# Side-chain swaps in a nanobody against the ACT domain-containing protein ACR

The target was the ACT domain-containing protein ACR from commelinids.

Target sequence, possibly a single domain: MISLPNIVDVDIATHIEIHDDGPERSLLLVETADRPGLLIDLVKIISDNSVTVQSGEFDTEGLLAKAKFHVSYRGKPLIKSLKDVIVNSLRYYLRRPTTEDASF

Starting nanobody, numbered sequentially along the chain: QVQLQESGGGLVQPGGSLRLSCAASGSISSLNFGGWYRQAPGKQRELVAAILSGGAEIYADSVKGRFTISRDNAKNTVYLQMNSLKPEDTAVYYCTAFLVGEPTDYWGQGTQVTVSS

The structures and the effect of every swap were inferred from computer predictions, and none was measured.

## S53→Q + T96→V + L99→R

When S53→Q + T96→V + L99→R was introduced, the predicted complex was weaker than with the starting design, which remained the baseline.

In the binder's CDR3 loop, T96 had rested against target I40 and L99 had grazed target K44 and D48, while S53 in CDR2 had no regular partner. The variant could not be placed reliably on the target, so contacts could not explain the loss.

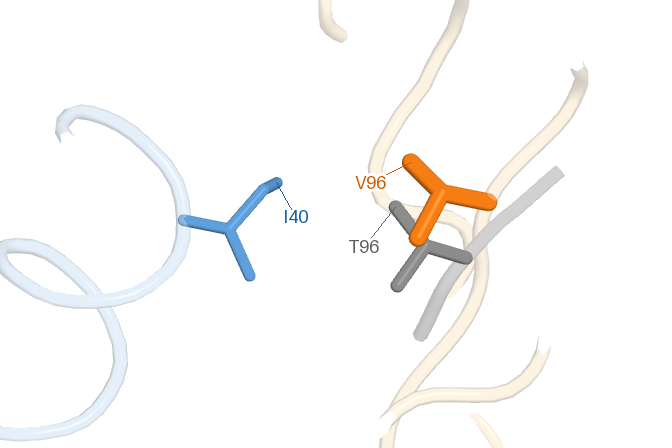
T96→V beside target I40, with the old side chain in gray, the new one in orange and the target in blue. In every panel, a dashed line is a polar contact in that particular model; only those that persist from model to model count as bonds in the text.

## A56→V + I58→F + F98→S

A56→V + I58→F + F98→S gave what was predicted to be a far poorer binder than the baseline.

In CDR2, binder A56 had lain against target S55, and I58 against target L39, G56 and F58. Binder F98 in CDR3 had covered target I40, V43, K44 and S47. No dependable pose emerged, but losing that ring while enlarging two contacting side chains plausibly spoiled the fit.

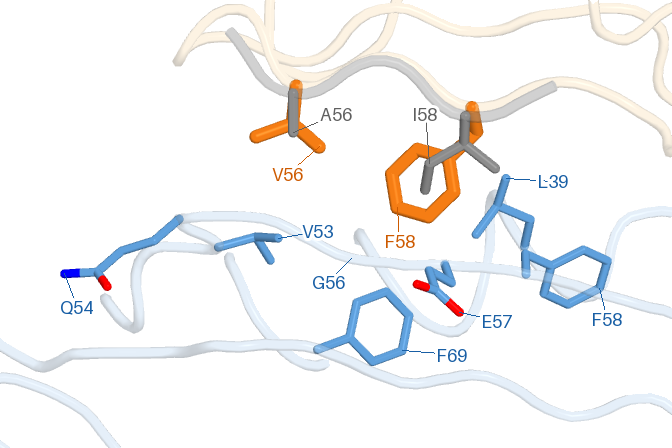
I58→F and A56→V near target L39, G56, F58 and F69.

## F98→Y + D105→R

The sequence containing F98→Y + D105→R was predicted to bind much more tightly and became the baseline.

Both CDR3 swaps engaged target D41. Binder D105 had held a negative charge near this aspartate, whereas R105 formed a salt bridge with it and lay along target G37 and I40. Binder Y98 kept a ring against target I40 and K44 and added a hydrogen bond to D41, which phenylalanine's side chain cannot make.

The pose shifted, and binder framework residue Y37 gained a hydrogen bond to the target backbone at G37. Replacing repulsion with two favorable polar contacts probably drove the gain, though neither swap was tested alone.

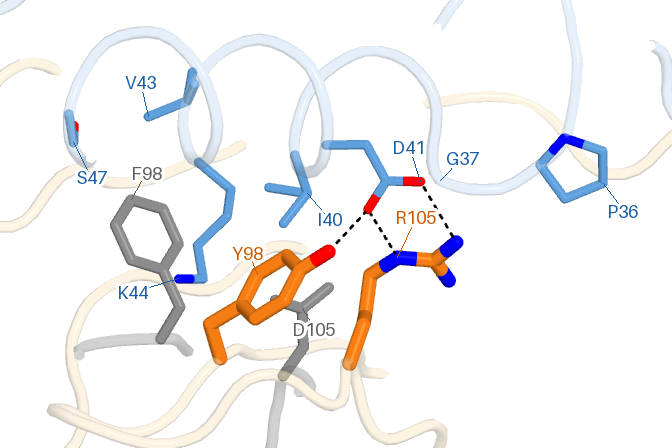
F98→Y and D105→R with target G37, I40, D41 and K44.

## S53→R + G54→N + V100→E

With S53→R + G54→N + V100→E, the modelled complex was tighter, and all three swaps were carried forward.

Binder G54 in CDR2 had lacked a partner, but the asparagine hydrogen-bonded to the backbone of target V53 and Q54. An amide suits the exposed backbone of a strand because it can both donate and accept hydrogen bonds. Binder R53 and E100 made no lasting contact, while E102 gained a backbone hydrogen bond with target K44. The asparagine offered the most direct explanation, but the others may have helped indirectly.

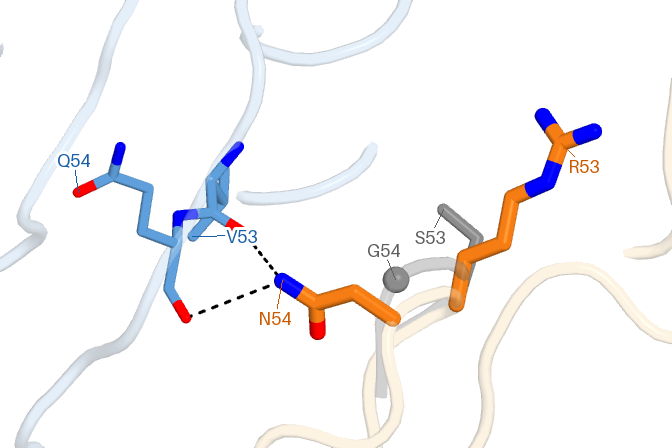
G54→N and S53→R with target V53 and Q54.

## N54→L + R105→W

N54→L + R105→W made for a far poorer predicted binder than the baseline.

Leucine could not reproduce the hydrogen bonds from binder N54 to the target strand, nor could tryptophan form the salt bridge to target D41. Losing both polar anchors was a plausible cause, although the variant's pose was too uncertain to confirm it.

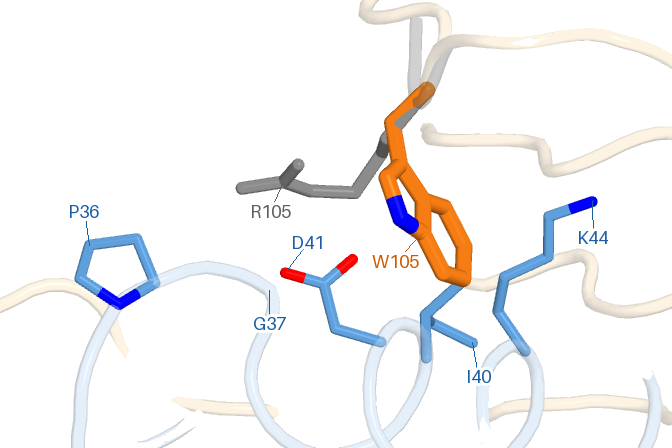
R105→W laid onto the earlier design's pose, near target G37, I40 and D41.

## G34→V + A50→P + R105→K

The sequence containing G34→V + A50→P + R105→K bound much more loosely in the prediction.

Binder K105 kept the salt bridge to target D41, P50 in CDR2 met target L39, and position 34 in CDR1 still only brushed target I40. However, binder F33 lost target I40, and binder Y37 lost a hydrogen bond to the backbone of target L38. Valine and proline restrict the backbone and may have distorted the binding face. Keeping the positive charge was not sufficient.

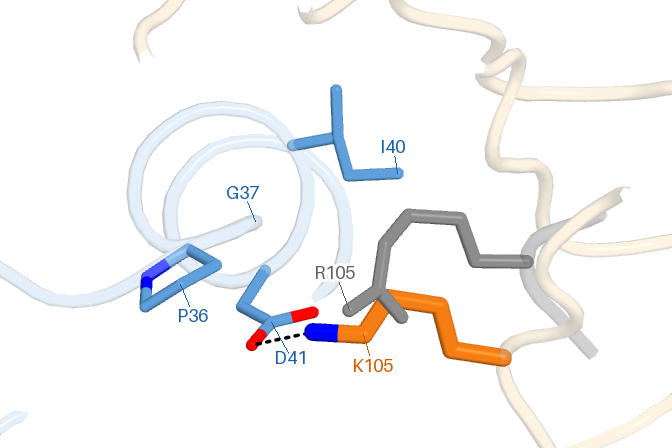
R105→K with target P36, G37, I40 and D41.

## G34→N + Y98→F + P103→S

When G34→N + Y98→F + P103→S was introduced, the computed complex was weaker.

Binder F98 still lay against target I40 and K44, but without the hydroxyl it lost the hydrogen bond to target D41. Binder position 34 stayed marginal, and S103 gave up proline's faint contact with target K44. The result was consistent with a useful tyrosine hydroxyl, without isolating it.

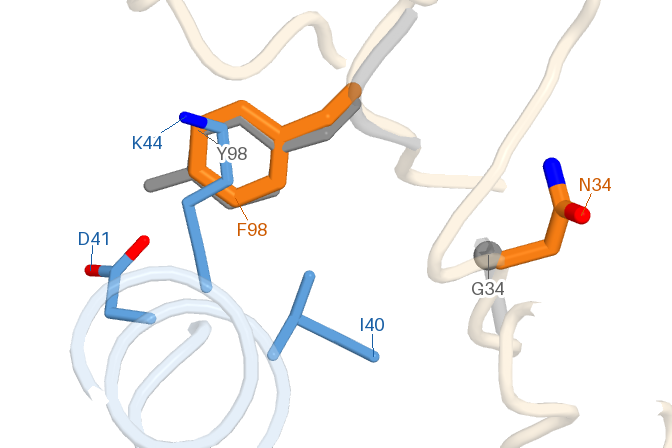
Y98→F and G34→N near target I40, D41 and K44.

## L52→M + Y98→E + P103→Y

L52→M + Y98→E + P103→Y yielded a binder expected to be far poorer than the baseline.

Binder E98 retained only target I40, and a carboxylate would be an unfavorable neighbor for target D41. Binder Y103 hydrogen-bonded to D41 instead, but the pose shifted. Binder M52 traded target V53 for L39, and binder F33 lost target V43 and K44. Reaching D41 from elsewhere apparently could not offset the disturbed packing.

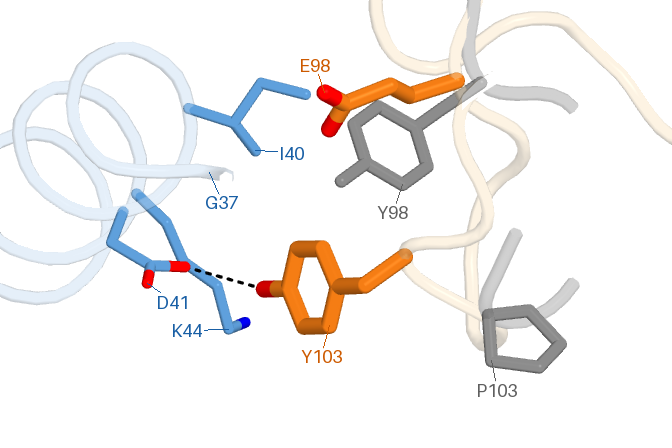
Y98→E and P103→Y near target G37, I40, D41 and K44, with the old binder laid onto the new pose.

## L52→Y + N54→L + Y98→Q

The sequence containing L52→Y + N54→L + Y98→Q was predicted to bind much more loosely.

Binder L52 had spanned target V43 and V53, N54 had bonded to the target strand, and Y98 had engaged target I40, D41 and K44. The swaps added bulk at the first site, removed the amide at the second and removed the ring at the third. Without a trustworthy pose, the cause remained unclear.

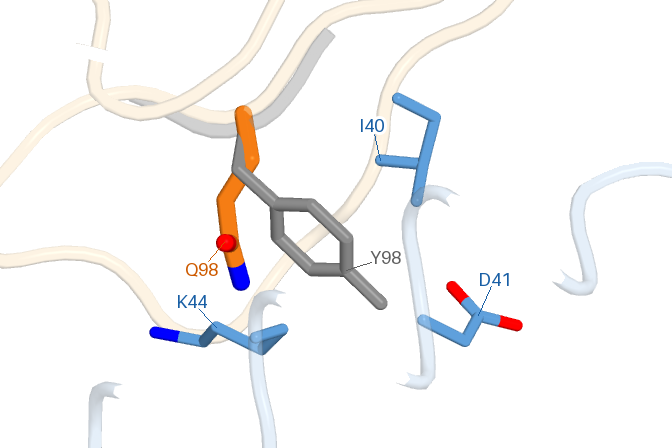
Y98→Q laid onto the earlier design's pose, beside target I40, D41 and K44.

## L31→F + N32→D + A50→L

Once L31→F + N32→D + A50→L was introduced, the predicted complex was tighter, and this variant became the baseline.

Binder A50 had scarcely reached target L39 and I40. The longer leucine settled against both and against target V43, probably filling space over this hydrophobic face of the helix. In CDR1, binder F31 had no regular contact and D32 only skimmed target K44. Binder F33 also gained target S47, and L52 gained target S55, while N54 lost its bond to target V53. The contacts pointed to L50, though it was not tested alone.

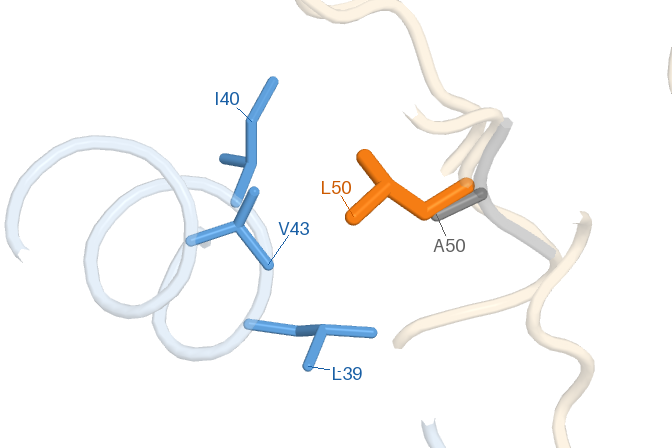
A50→L with target L39, I40 and V43.

## L50→F + L52→F + Y98→S

L50→F + L52→F + Y98→S produced a far poorer predicted binder than the new baseline.

Binder F50 touched the same residues as leucine, but F52 left target V43 and S55 and reached target F69. The small S98 hardly met target I40 and K44 and made no bond to D41. Extra aromatic bulk in CDR2 seemed no substitute for the ring lost from CDR3.

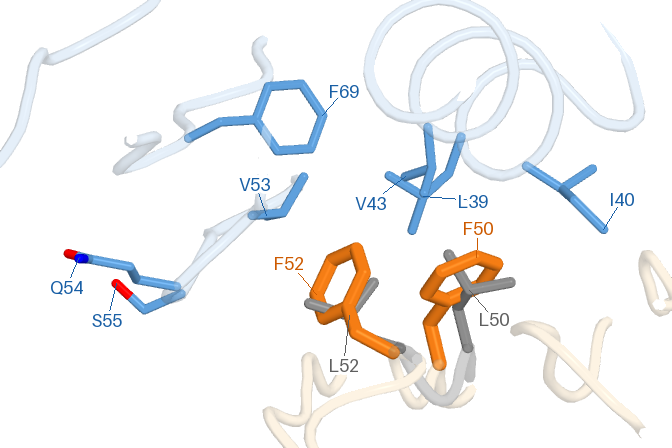
L52→F and L50→F near target L39, I40, V43, V53 and F69.

## L50→A + E102→R + R105→L

The sequence containing L50→A + E102→R + R105→L was modelled as binding more loosely.

Alanine surrendered most of the packing between binder position 50 and the target helix. Binder R102 lost the backbone hydrogen bond with target K44, and L105 kept target I40 but could not pair with D41. Any of these losses could have contributed.

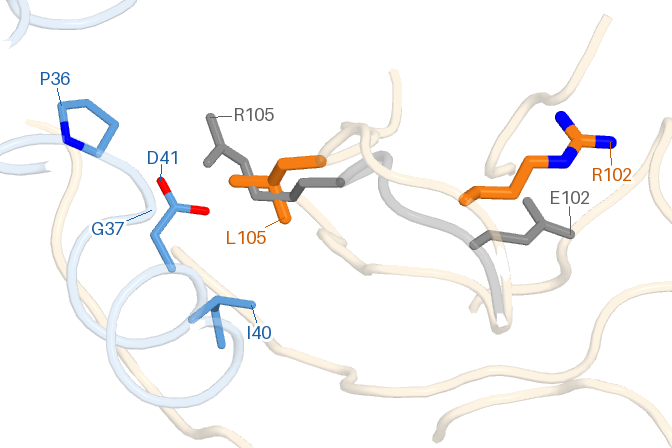
R105→L and E102→R with target P36, G37, I40 and D41.

## L50→T + L52→E + I58→L

With L50→T + L52→E + I58→L, the computed complex was much weaker.

Together, these CDR2 side chains had covered target L39, I40, V43 and V53. The variant had no reliable pose, but placing a polar threonine and a charged glutamate against nonpolar residues would be expected to carry a cost, since both must shed water without gaining a polar partner.

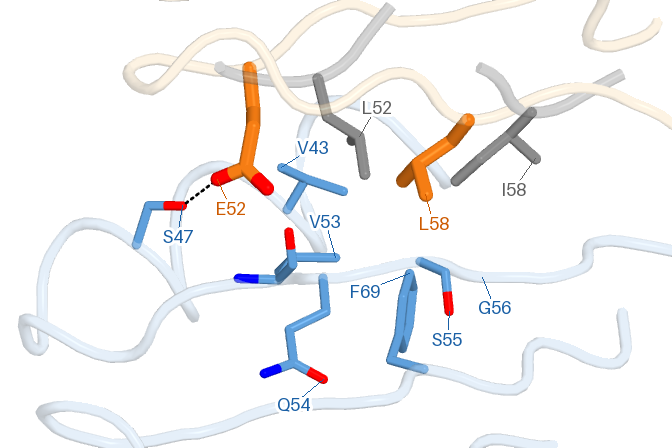
I58→L and L52→E near target V43, V53, S55 and G56.

## F33→L + A97→P

F33→L + A97→P gave a binder predicted to be poorer than the baseline.

Binder L33 in CDR1 kept target I40, V43 and K44 but fell short of S47, while position 97 still only grazed target I40. Binder D32 gained a salt bridge to target K44, yet also approached the like-charged target D48. Framework residues Y37 and R45 of the binder both lost target P36, suggesting that the smaller side chain or the proline had effects across the interface.

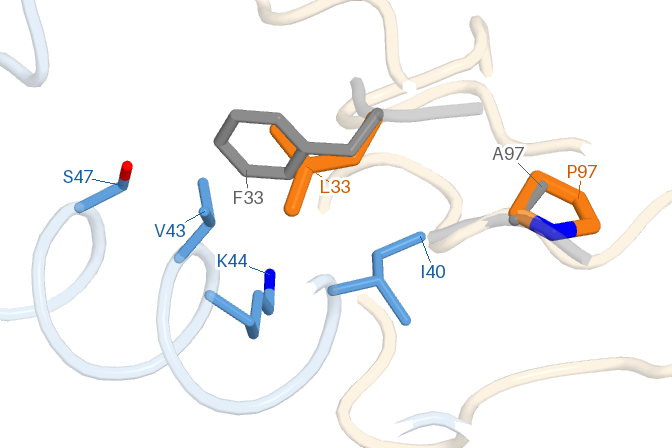
F33→L and A97→P with target I40, V43, K44 and S47.

## L50→F + L52→I + Y98→F

The sequence containing L50→F + L52→I + Y98→F bound far more loosely in the prediction.

Binder F98 again lacked the hydrogen bond to target D41, I52 lost target S55, and F50 kept leucine's partners. These modest changes did not fully explain so large a drop. Both variants with F50 fared very poorly, which hinted at crowding, but both also altered binder positions 52 and 98.

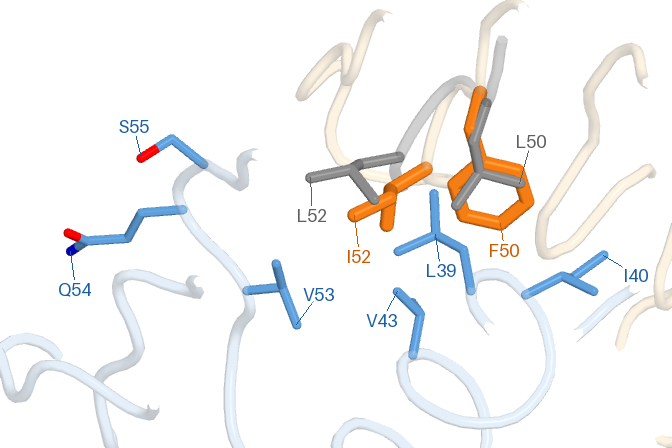
L50→F and L52→I near target L39, I40, V43, V53 and S55.

## F33→M + R53→K + R105→F

When F33→M + R53→K + R105→F was introduced, the modelled complex was weaker.

Binder F105 lay against target G37, I40 and D41 as arginine had, but offered no salt bridge. Binder M33 and K53 both lost touch with target S47. The contacts suggested that position 105 needed charge as well as packing, although the other swaps may have shared the cost.

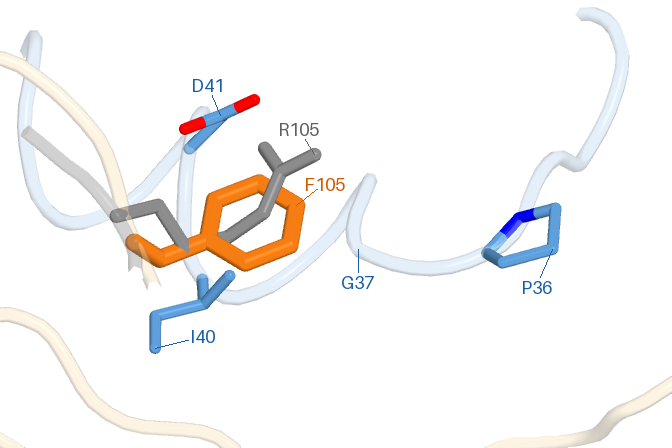
R105→F with target P36, G37, I40 and D41.

## F33→L + L52→F + R53→K

F33→L + L52→F + R53→K left a binder expected to be poorer than the baseline.

Binder L33 and K53 no longer reached target S47, and F52 lost target S55. The salt bridge from binder D32 to target K44 reappeared, as in each variant that replaced F33, and again did not seem to compensate for the lost contacts.

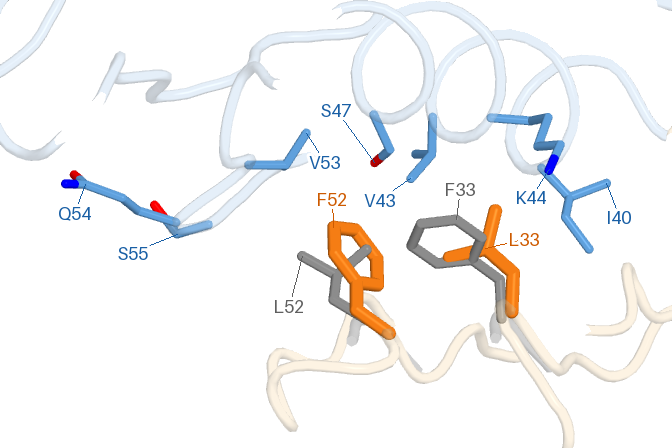
F33→L and L52→F near target V43, K44, S47, V53 and S55.

## D32→N + T96→I

The sequence containing D32→N + T96→I was predicted to bind about as tightly as the baseline, which was kept.

Binder I96 rested on target I40 just as threonine had, and N32 lost only a glancing contact with target K44. Binder L52 also lost target S55, suggesting that this contact was not essential. The two swaps were either tolerated or offset each other.

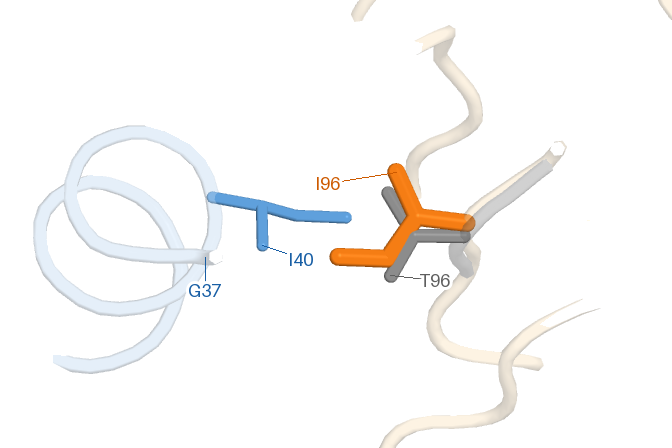
T96→I beside target G37 and I40.

## The resulting design and what the predictions favored

The best design carried F98→Y + D105→R, S53→R + G54→N + V100→E and L31→F + N32→D + A50→L. It had a confidently modelled interface and was predicted to bind far better than the start.

Final sequence: QVQLQESGGGLVQPGGSLRLSCAASGSISSFDFGGWYRQAPGKQRELVALILRNGAEIYADSVKGRFTISRDNAKNTVYLQMNSLKPEDTAVYYCTAYLEGEPTRYWGQGTQVTVSS

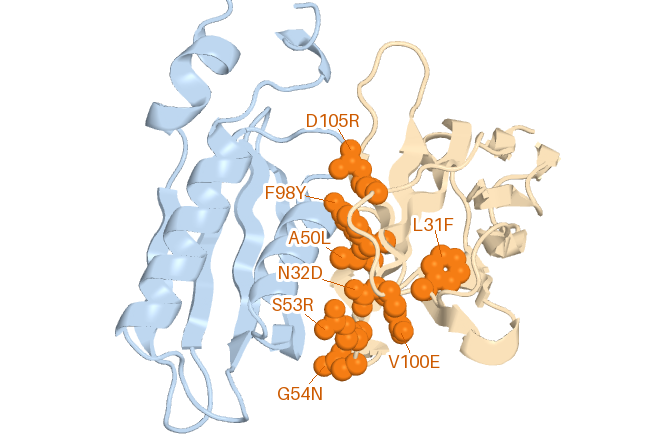
The whole final complex, with the target in pale blue, the binder in pale orange and side chains that differ from the start as orange spheres.

The predictions favored a binder that covered the hydrophobic helix face at target L39, I40 and V43 and satisfied the neighboring D41. In the binder's CDR3, that meant tyrosine at 98, for its ring and hydroxyl, and arginine at 105, for packing and a salt bridge. Binder F33, L50, L52 and I58 supplied the nonpolar cover, while the amide of N54 bonded to the backbone of the target strand. The binder's framework also took part through Y37, R45, L47 and W107, which were never varied.

The predictions disfavored variants with an acidic side chain near target D41, polar residues at binder positions 50 and 52, or aromatic rings in place of those leucines. Every variant that replaced binder F33, Y98 or R105, altered G34 or introduced a proline also lost ground. Because swaps always came in groups, these preferences were inferences from recurring patterns, with the most consistent support for keeping Y98 and R105 beside target D41.